The target was a plasmid stabilization protein from Chitinophagaceae, possibly just one domain of it: MGFQVLIKQEAHEDALAAYNYYEEKQAGLGERFLESLLNRYRQLSENPMANGFIAEDPLGVLRDVRLKRYPYVVVYEIIDQEVIVYAVHNTYRNPQNKLRKV

The starting nanobody, numbered sequentially along its chain, was: QVQLQESGGGLVQAGGSLRLSCAASGSISSTYYMGWYRQAPGKEREFVAAILSEGITLYADSVKGRFTISRDNAKNTVYLQMNSLKPEDTAVYYCAVIRFVTLKADYWGQGTQVTVSS

Backbone model:
């Protein structure tokens, strides 16, 4: 049984910003970033429980998982059979932004 | 080339429901969404909802919880179930084939009118 992955609009906008950043550095690098992101989304659809909780989350419900080879984490919550992706956060930025409005 | 045909629009009272359909002809890569944009008179098109072939979904905040997107891969068709409709949902709804991350549509349908009366 898989989980339905739902991407919040703000998380999609995070991914677009990252994509544009990497494409500006080198043509095709944004596409490699997207491949890494999609791989994590697929893993979340199969086993979202595999990743730990964010210690700083006061509600104790948010989890994250790091992208392979990129300094980004996918921030999400599991509700029933849904994985709600709230952010794709750059780990070089202020970590409080991982916990922005849910 | 991909061609998209929407159906299911119409007039409905606030609080009511409609189901839109979009049938695609042609081949669509598994890394593209099929989805919906809408355009009210005098406004720019805005994103509504999208779905990948694996069932990964994305919704605009204004419709989350009221609209549900689904996909029948065998029929190359997507559906938008619209519940709890509000007058502000009144628009022409366009089916689109959309690059996953950029939300840039490569193909558009002709559009179907949805009118929600108060």
């Amino acid at each position: 049984m898989g989980f339905q992955v739902l991407i919040k609009q703000e998380a999609h906008e995070d991914a677009l910003a990252a994509y544009n950043y990497y494409e500006e550095k080198q043509a095709g690098l944004g596409e490699r970033f997207l491949e890494s992101l999609l791989n994590r989304y697929r893993q979340l659809s199969e086993n979202p429980m595999a990743n730990g909780f964010i210690a700083e989350d006061p509600l104790g419900v948010l989890r994250d998982v790091r992208l392979k080879r990129y300094p980004y984490v996918v921030v999400y919550e599991i509700i029933d059979q849904e994985v709600i992706v709230y952010a794709v956060h750059n780990t070089y930025r202020n970590p409080q932004n991982k916990l922005r409005k849910v | 080339q991909v061609q998209l045909q929407e159906s299911g629009g119409g007039l409905v009272q606030a609080g009511g429901s409609l189901r839109l359909s979009c049938a695609a002809s042609g081949s669509i890569s598994s890394t593209y969404y099929m989805g919906w944009y809408r355009q009210a008179p005098g406004k720019e098109r805005e994103f509504v909802a999208a779905i990948l072939s694996e069932g990964i979904t994305l919704y605009a905040d204004s419709v989350k919880g009221r609209f549900t997107i689904s996909r029948d891969n065998a029929k190359n068709t997507v559906y938008l179930q619209m519940n709890s409709l509000k007058p502000e949902d009144t628009a022409v709804y366009y089916c689109a084939v959309i690059r996953f991350v950029t939300l840039k549509a490569d193909y558009w349908g002709q559009g179907t009118q949805v009118t929600v009366s108060s």

All structures and binding effects here are model predictions, and none should be taken as an experimental finding.

## Mutant 1: position 52

The binder with L52→E was predicted to be a weaker hit than its parent, the best design so far. This CDR2 leucine had only grazed target L38, and the mutant could not be placed with confidence. A charge beside that hydrophobic residue was probably unwelcome.

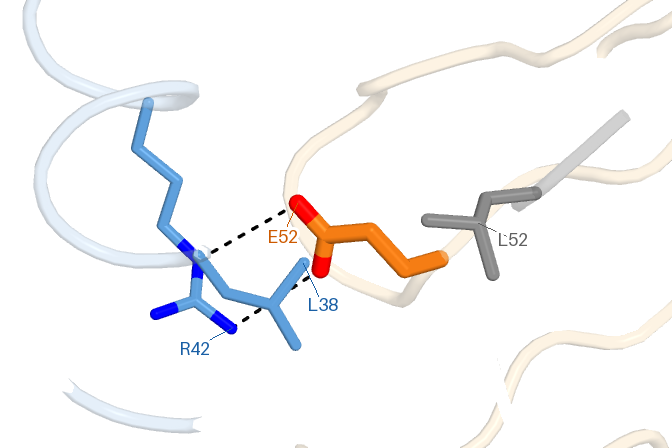
L52→E near target L38 and R42, with the old side chain gray, the new one orange and target residues blue. These views use one predicted model apiece and draw its polar contacts as dashes; some don't hold up in repeat predictions, and the text doesn't count them.

## Mutant 2: positions 56 and 57

Once I56→V and T57→S were introduced in CDR2, predicted binding became neither tighter nor weaker. Valine still packed against target V5 and Y41 but no longer reached I7, and framework K64 lost target L6. Serine kept the hydrogen bonds to target V5 and I7, which ran backbone to backbone and so needed no threonine.

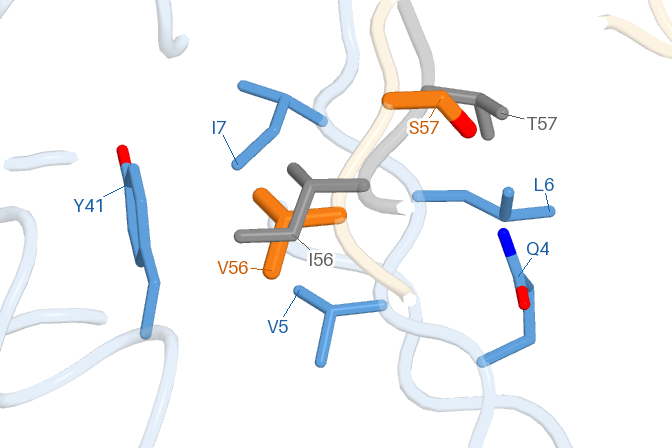
I56→V and T57→S with target Q4, V5, L6, I7 and Y41.

## Mutant 3: positions 58 and 101

The predicted verdict on L58→V with V101→I was steady. In CDR2, the shorter V58 kept target I7 but let go of H12. In CDR3, I101 inherited valine's backbone hydrogen bond to target H12 and its hydrophobic patch of A15, L16, Y19 and L34.

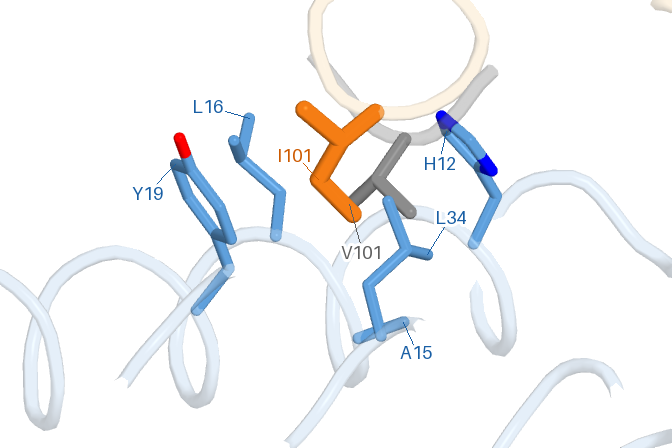
V101→I with target H12, A15, L16, Y19 and L34.

## Mutant 4: position 101

The binder with V101→L was a comparable hit to the parent in the model. Leucine covered the same patch and kept the backbone bond, although binder L58 slipped off target I7. The patch seemed to have room for a slightly larger aliphatic group.

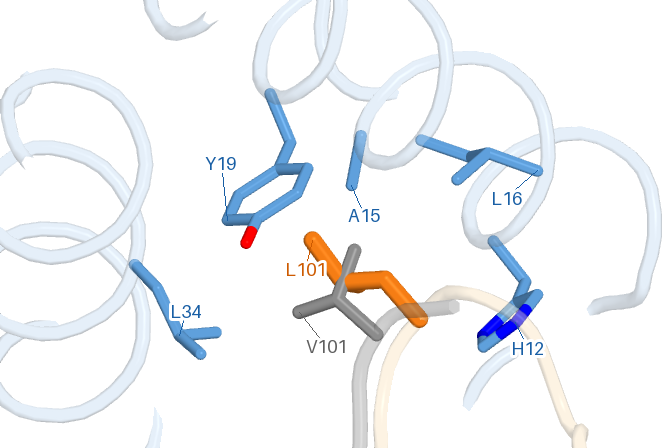
V101→L with target H12, A15, L16, Y19 and L34.

## Mutant 5: position 101

Once V101→H was introduced, the nanobody became a weaker predicted binder. No reliable pose emerged. A flat, polar ring was presumably a poor substitute for valine against target A15, L16, Y19 and L34.

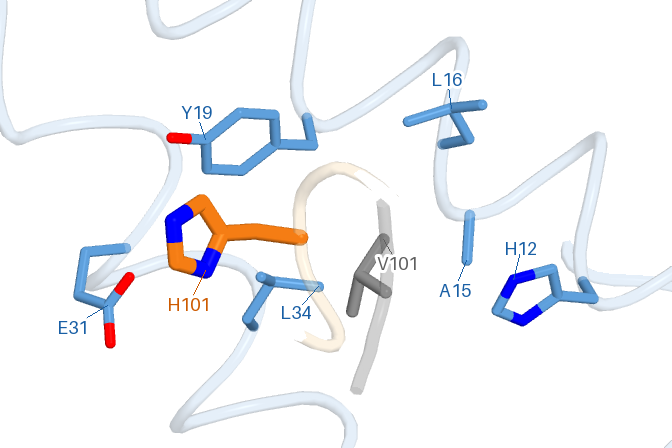
V101→H with target H12, A15, L16, Y19, E31 and L34.

## Mutant 6: positions 56, 100 and 101

With I56→L, F100→A and V101→P together, predicted binding worsened, and the pose became uncertain. Alanine removed a CDR3 ring that had rested on target I7, L38 and Y41, proline constrained the backbone that bonded to target H12, and leucine reshaped the CDR2 contact. Any of these could have been responsible.

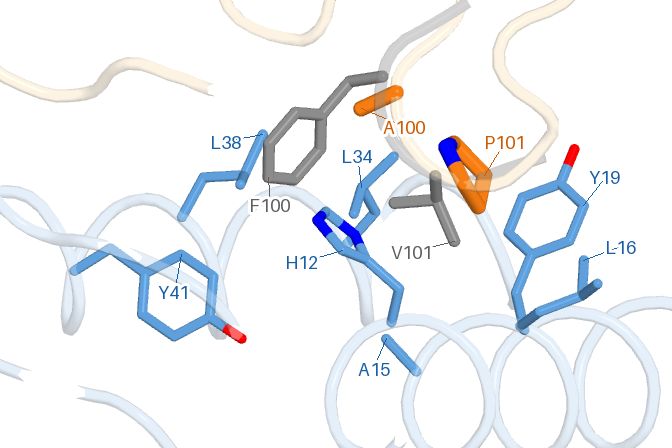
V101→P and F100→A with target H12, A15, L16, Y19, L34, L38 and Y41.

## Mutant 7: position 100

The binder with F100→H was predicted to be a weaker hit than the parent, and it found no convincing pose. Histidine kept a ring, but a smaller, more polar one. Target I7, L38 and Y41 apparently preferred a nonpolar partner.

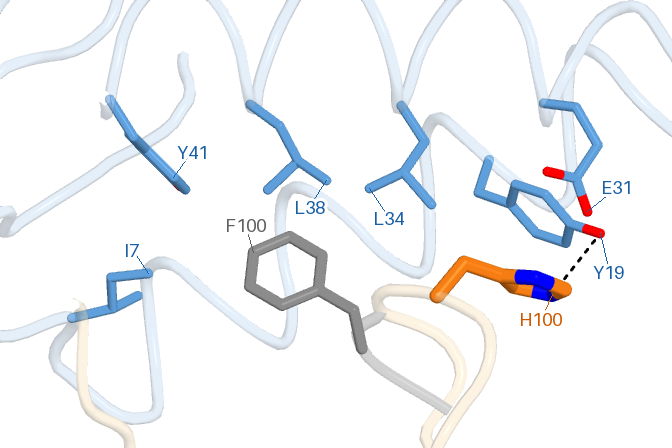
F100→H with target I7, Y19, E31, L34, L38 and Y41.

## Mutant 8: position 56

Once I56→M was introduced, modelled binding became weaker, with no dependable placement. Isoleucine had nestled against target V5, I7 and Y41. Since valine had been tolerated and methionine is also hydrophobic, a compact, beta-branched shape may have been what counted.

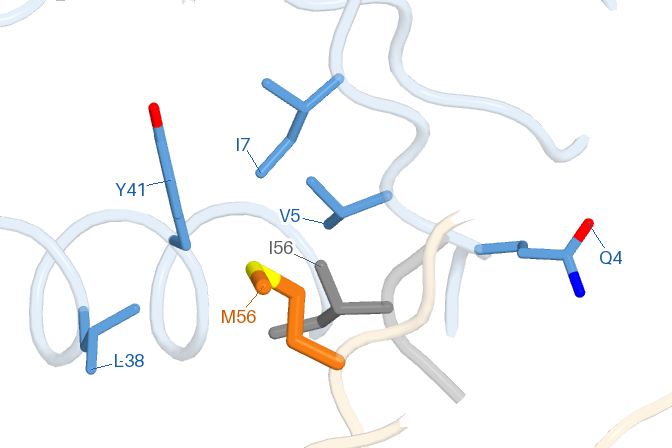
I56→M with target Q4, V5, I7, L38 and Y41.

## Mutant 9: positions 52, 58 and 101

For L52→G, L58→F and V101→T, the computed verdict was worse binding, and the pose was unresolved. Glycine removed the side chain near target L38, phenylalanine added bulk by I7 and H12, and threonine brought a hydroxyl to the hydrophobic patch. Their effects could not be separated.

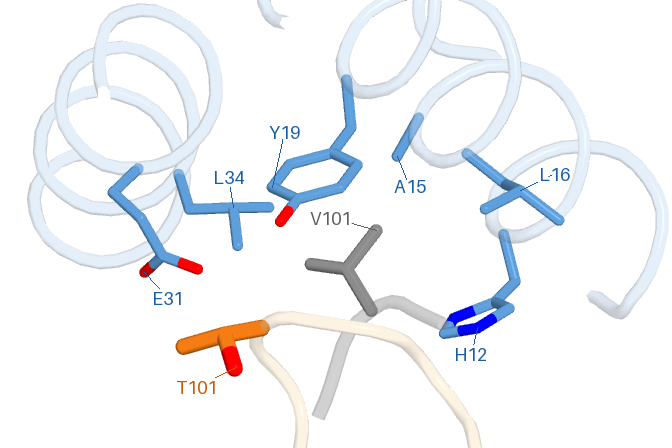
V101→T, laid onto the parent's pose, with target H12, A15, L16, Y19, E31 and L34.

## Mutant 10: positions 33 and 57

The binder with Y33→F and T57→P was a weaker predicted hit, lacking a trustworthy pose. The CDR1 tyrosine had only brushed target I7 and H12, whereas T57 had paired with the backbone of target V5 and I7. Proline has no amide hydrogen to donate, making it the likelier culprit, though it was not tried alone.

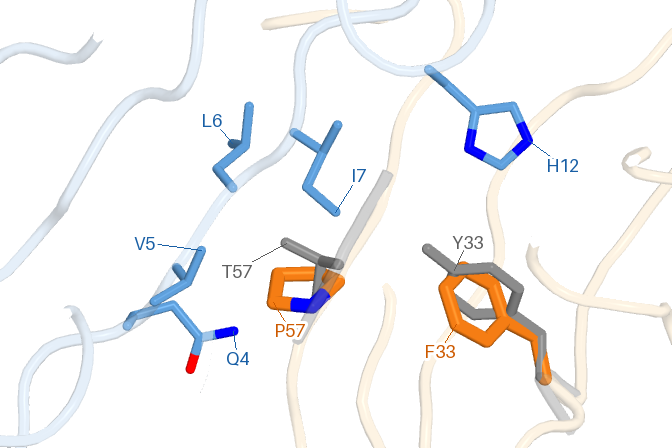
T57→P and Y33→F, laid onto the parent's pose, with target Q4, V5, L6, I7 and H12.

## Mutant 11: position 101

Once V101→I was introduced alone, the nanobody became a tighter predicted binder, and this mutant became the parent. Its contacts matched valine's, so they did not explain the gain, though isoleucine may have filled the patch more snugly. In hindsight, L58→V had probably offset this benefit in mutant 3.

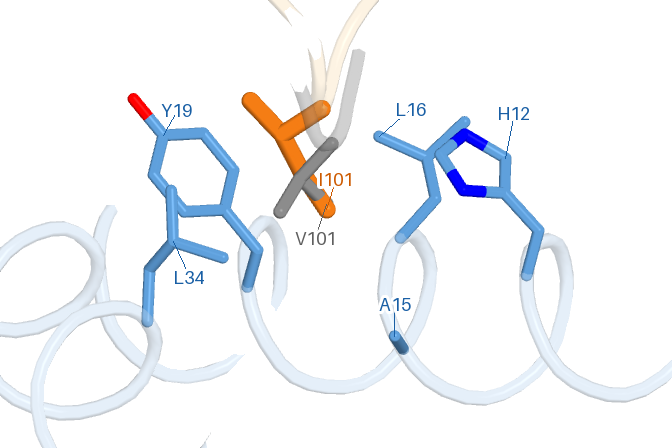
V101→I with target H12, A15, L16, Y19 and L34.

## Mutant 12: positions 99, 100 and 101

With R99→S, F100→W and I101→F in CDR3, predicted binding worsened sharply, and no credible pose remained. Serine could not keep arginine's salt bridge to target E31. Larger rings also arrived where F100 had met target I7 and H12 and where I101 had filled the patch. Lost charge, crowding or both may have been at work.

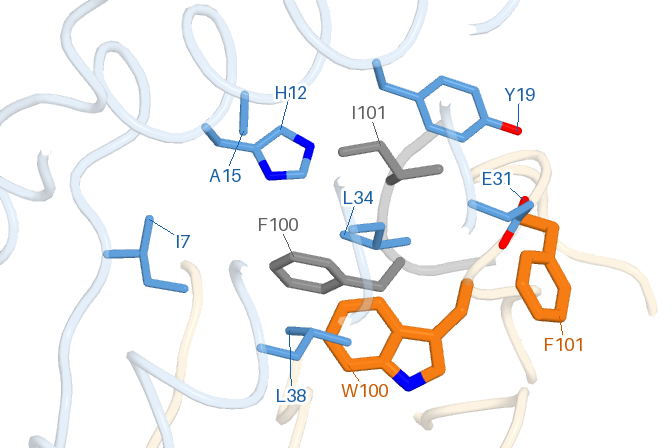
I101→F and F100→W, laid onto the parent's pose, with target I7, H12, A15, Y19, E31, L34 and L38.

## Mutant 13: positions 31 and 57

The binder with T31→N and T57→I was predicted to be a stronger hit than the parent, and both mutations were carried forward. Position 31, in CDR1, made no stable contact before or after. Isoleucine gave up threonine's extra hydrogen bond to target V5, but kept the backbone pairing and added packing against target Q4 and L6. That packing was a plausible, though unproven, source of the gain.

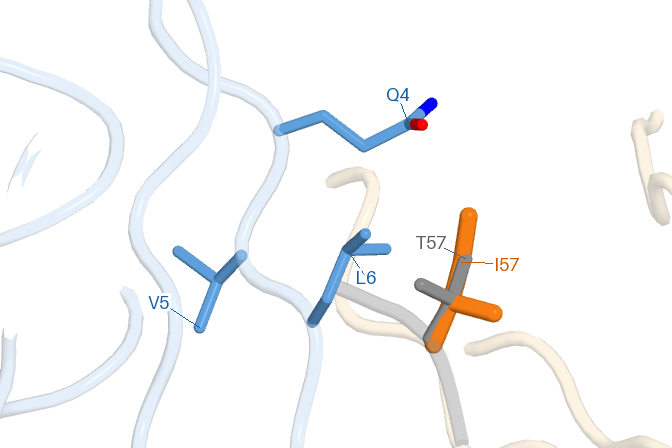
T57→I with target Q4, V5 and L6.

## Mutant 14: positions 54, 57 and 101

Once E54→D, I57→T and I101→L were introduced, modelled binding became far weaker, and the pose was in doubt. Aspartate shortened the CDR2 side chain lying against target R42, threonine reversed the change that had reached Q4 and L6, and leucine altered the fit to the patch. The loss could not be pinned on one mutation.

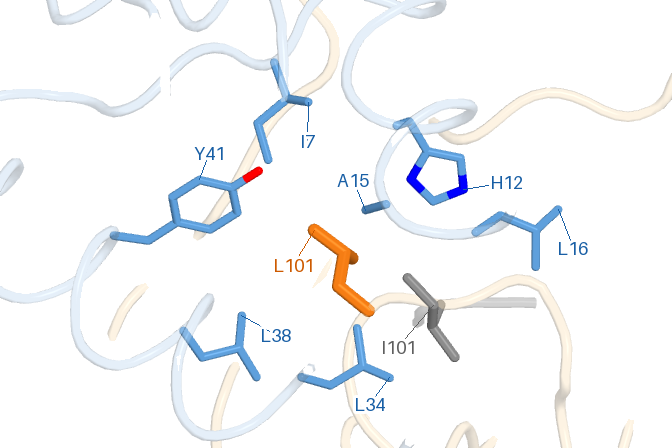
I101→L with target I7, H12, A15, L16, L34, L38 and Y41.

## Mutant 15: positions 32, 101 and 104

With Y32→R, I101→V and K104→P, predicted binding improved greatly, giving a new parent. In CDR1, R32 formed a salt bridge with target E31 where tyrosine had made no lasting contact, while binder R99 gave up its own bridge. V101 left the hydrophobic patch and held only target H12. Position 104 had no steady contact either way, though proline may have stiffened CDR3.

The interface had rearranged. Binder S30 and I56 now reached target R42, and N31 met E35, while binder G55 lost its backbone bond to V5 and L103 left H12. The credit belonged to the combination.

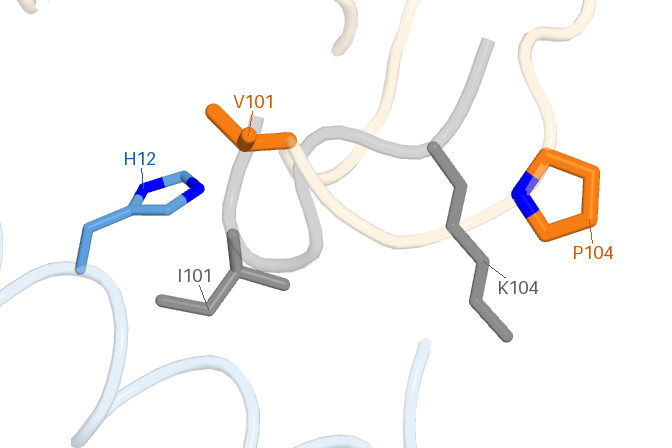
I101→V and K104→P near target H12, with the old binder laid onto the new pose.

## Mutant 16: positions 31 and 101

The binder with N31→T and V101→L was a far weaker predicted hit than the parent. Threonine still touched target E35 and L38 but lacked asparagine's hydrogen bond to R42, and binder S30 lost its bond to R42 too. L101 kept target H12, while binder R99 and L103 came off L34 and Y19, respectively. Either mutation might have unsettled the new arrangement.

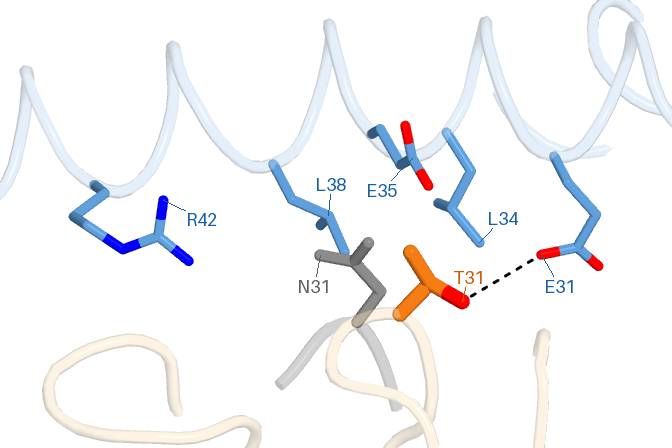
N31→T with target E31, L34, E35, L38 and R42.

## Mutant 17: position 57

Once I57→F was introduced, the nanobody became a far weaker binder in the model. Phenylalanine kept both the backbone pairing and the packing on target Q4 and L6. Elsewhere, binder G55 and R99 regained their old contacts, but S30 lost target R42, and N31 lost E35 and L38. The bulkier ring may have shifted the binder and loosened CDR1.

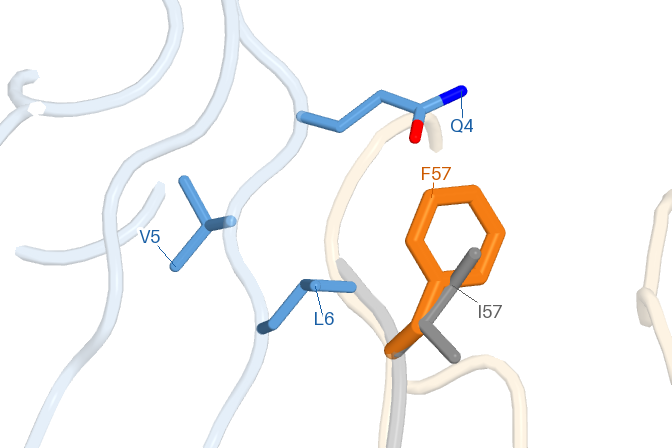
I57→F with target Q4, V5 and L6.

## What the predictions favored

The best design was mutant 15, which carried T31→N, Y32→R, T57→I and K104→P and was predicted, with a confident interface, to bind far better than the start: QVQLQESGGGLVQAGGSLRLSCAASGSISSNRYMGWYRQAPGKEREFVAAILSEGIILYADSVKGRFTISRDNAKNTVYLQMNSLKPEDTAVYYCAVIRFVTLPADYWGQGTQVTVSS

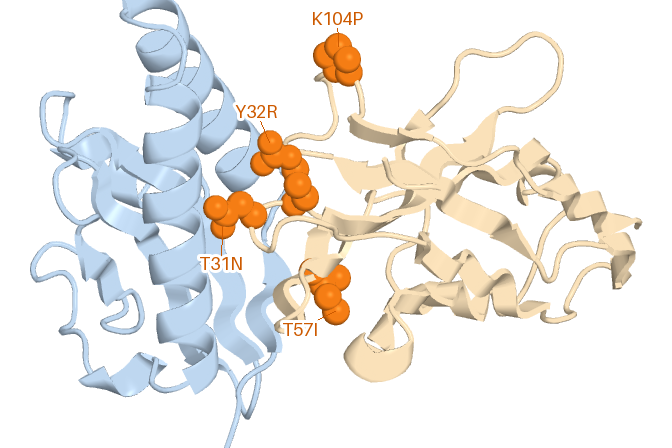
The final complex, with the target pale blue, the binder pale orange and side chains that differ from the start as orange spheres.

Along the target's strand, the predictions favored backbone pairing of binder position 57 with V5 and I7, with isoleucine there covering Q4 and L6. Beside it, they favored a beta-branched hydrophobe at 56 and leucine at 58.

On the target's helices, they favored nonpolar CDR3 residues. In the final pose, F100 had taken over the A15, L16, Y19 and L34 patch, helped by L103, while V101 held H12. Nearby, charged target residues had complementary partners: binder R32 for E31, and N31, E54 and the S30 backbone for R42.

The predictions argued against a charge at binder position 52, methionine at 56, phenylalanine and probably proline at 57, and histidine at 100 or 101. At 101 they favored valine or isoleucine, with the choice apparently depending on the pose.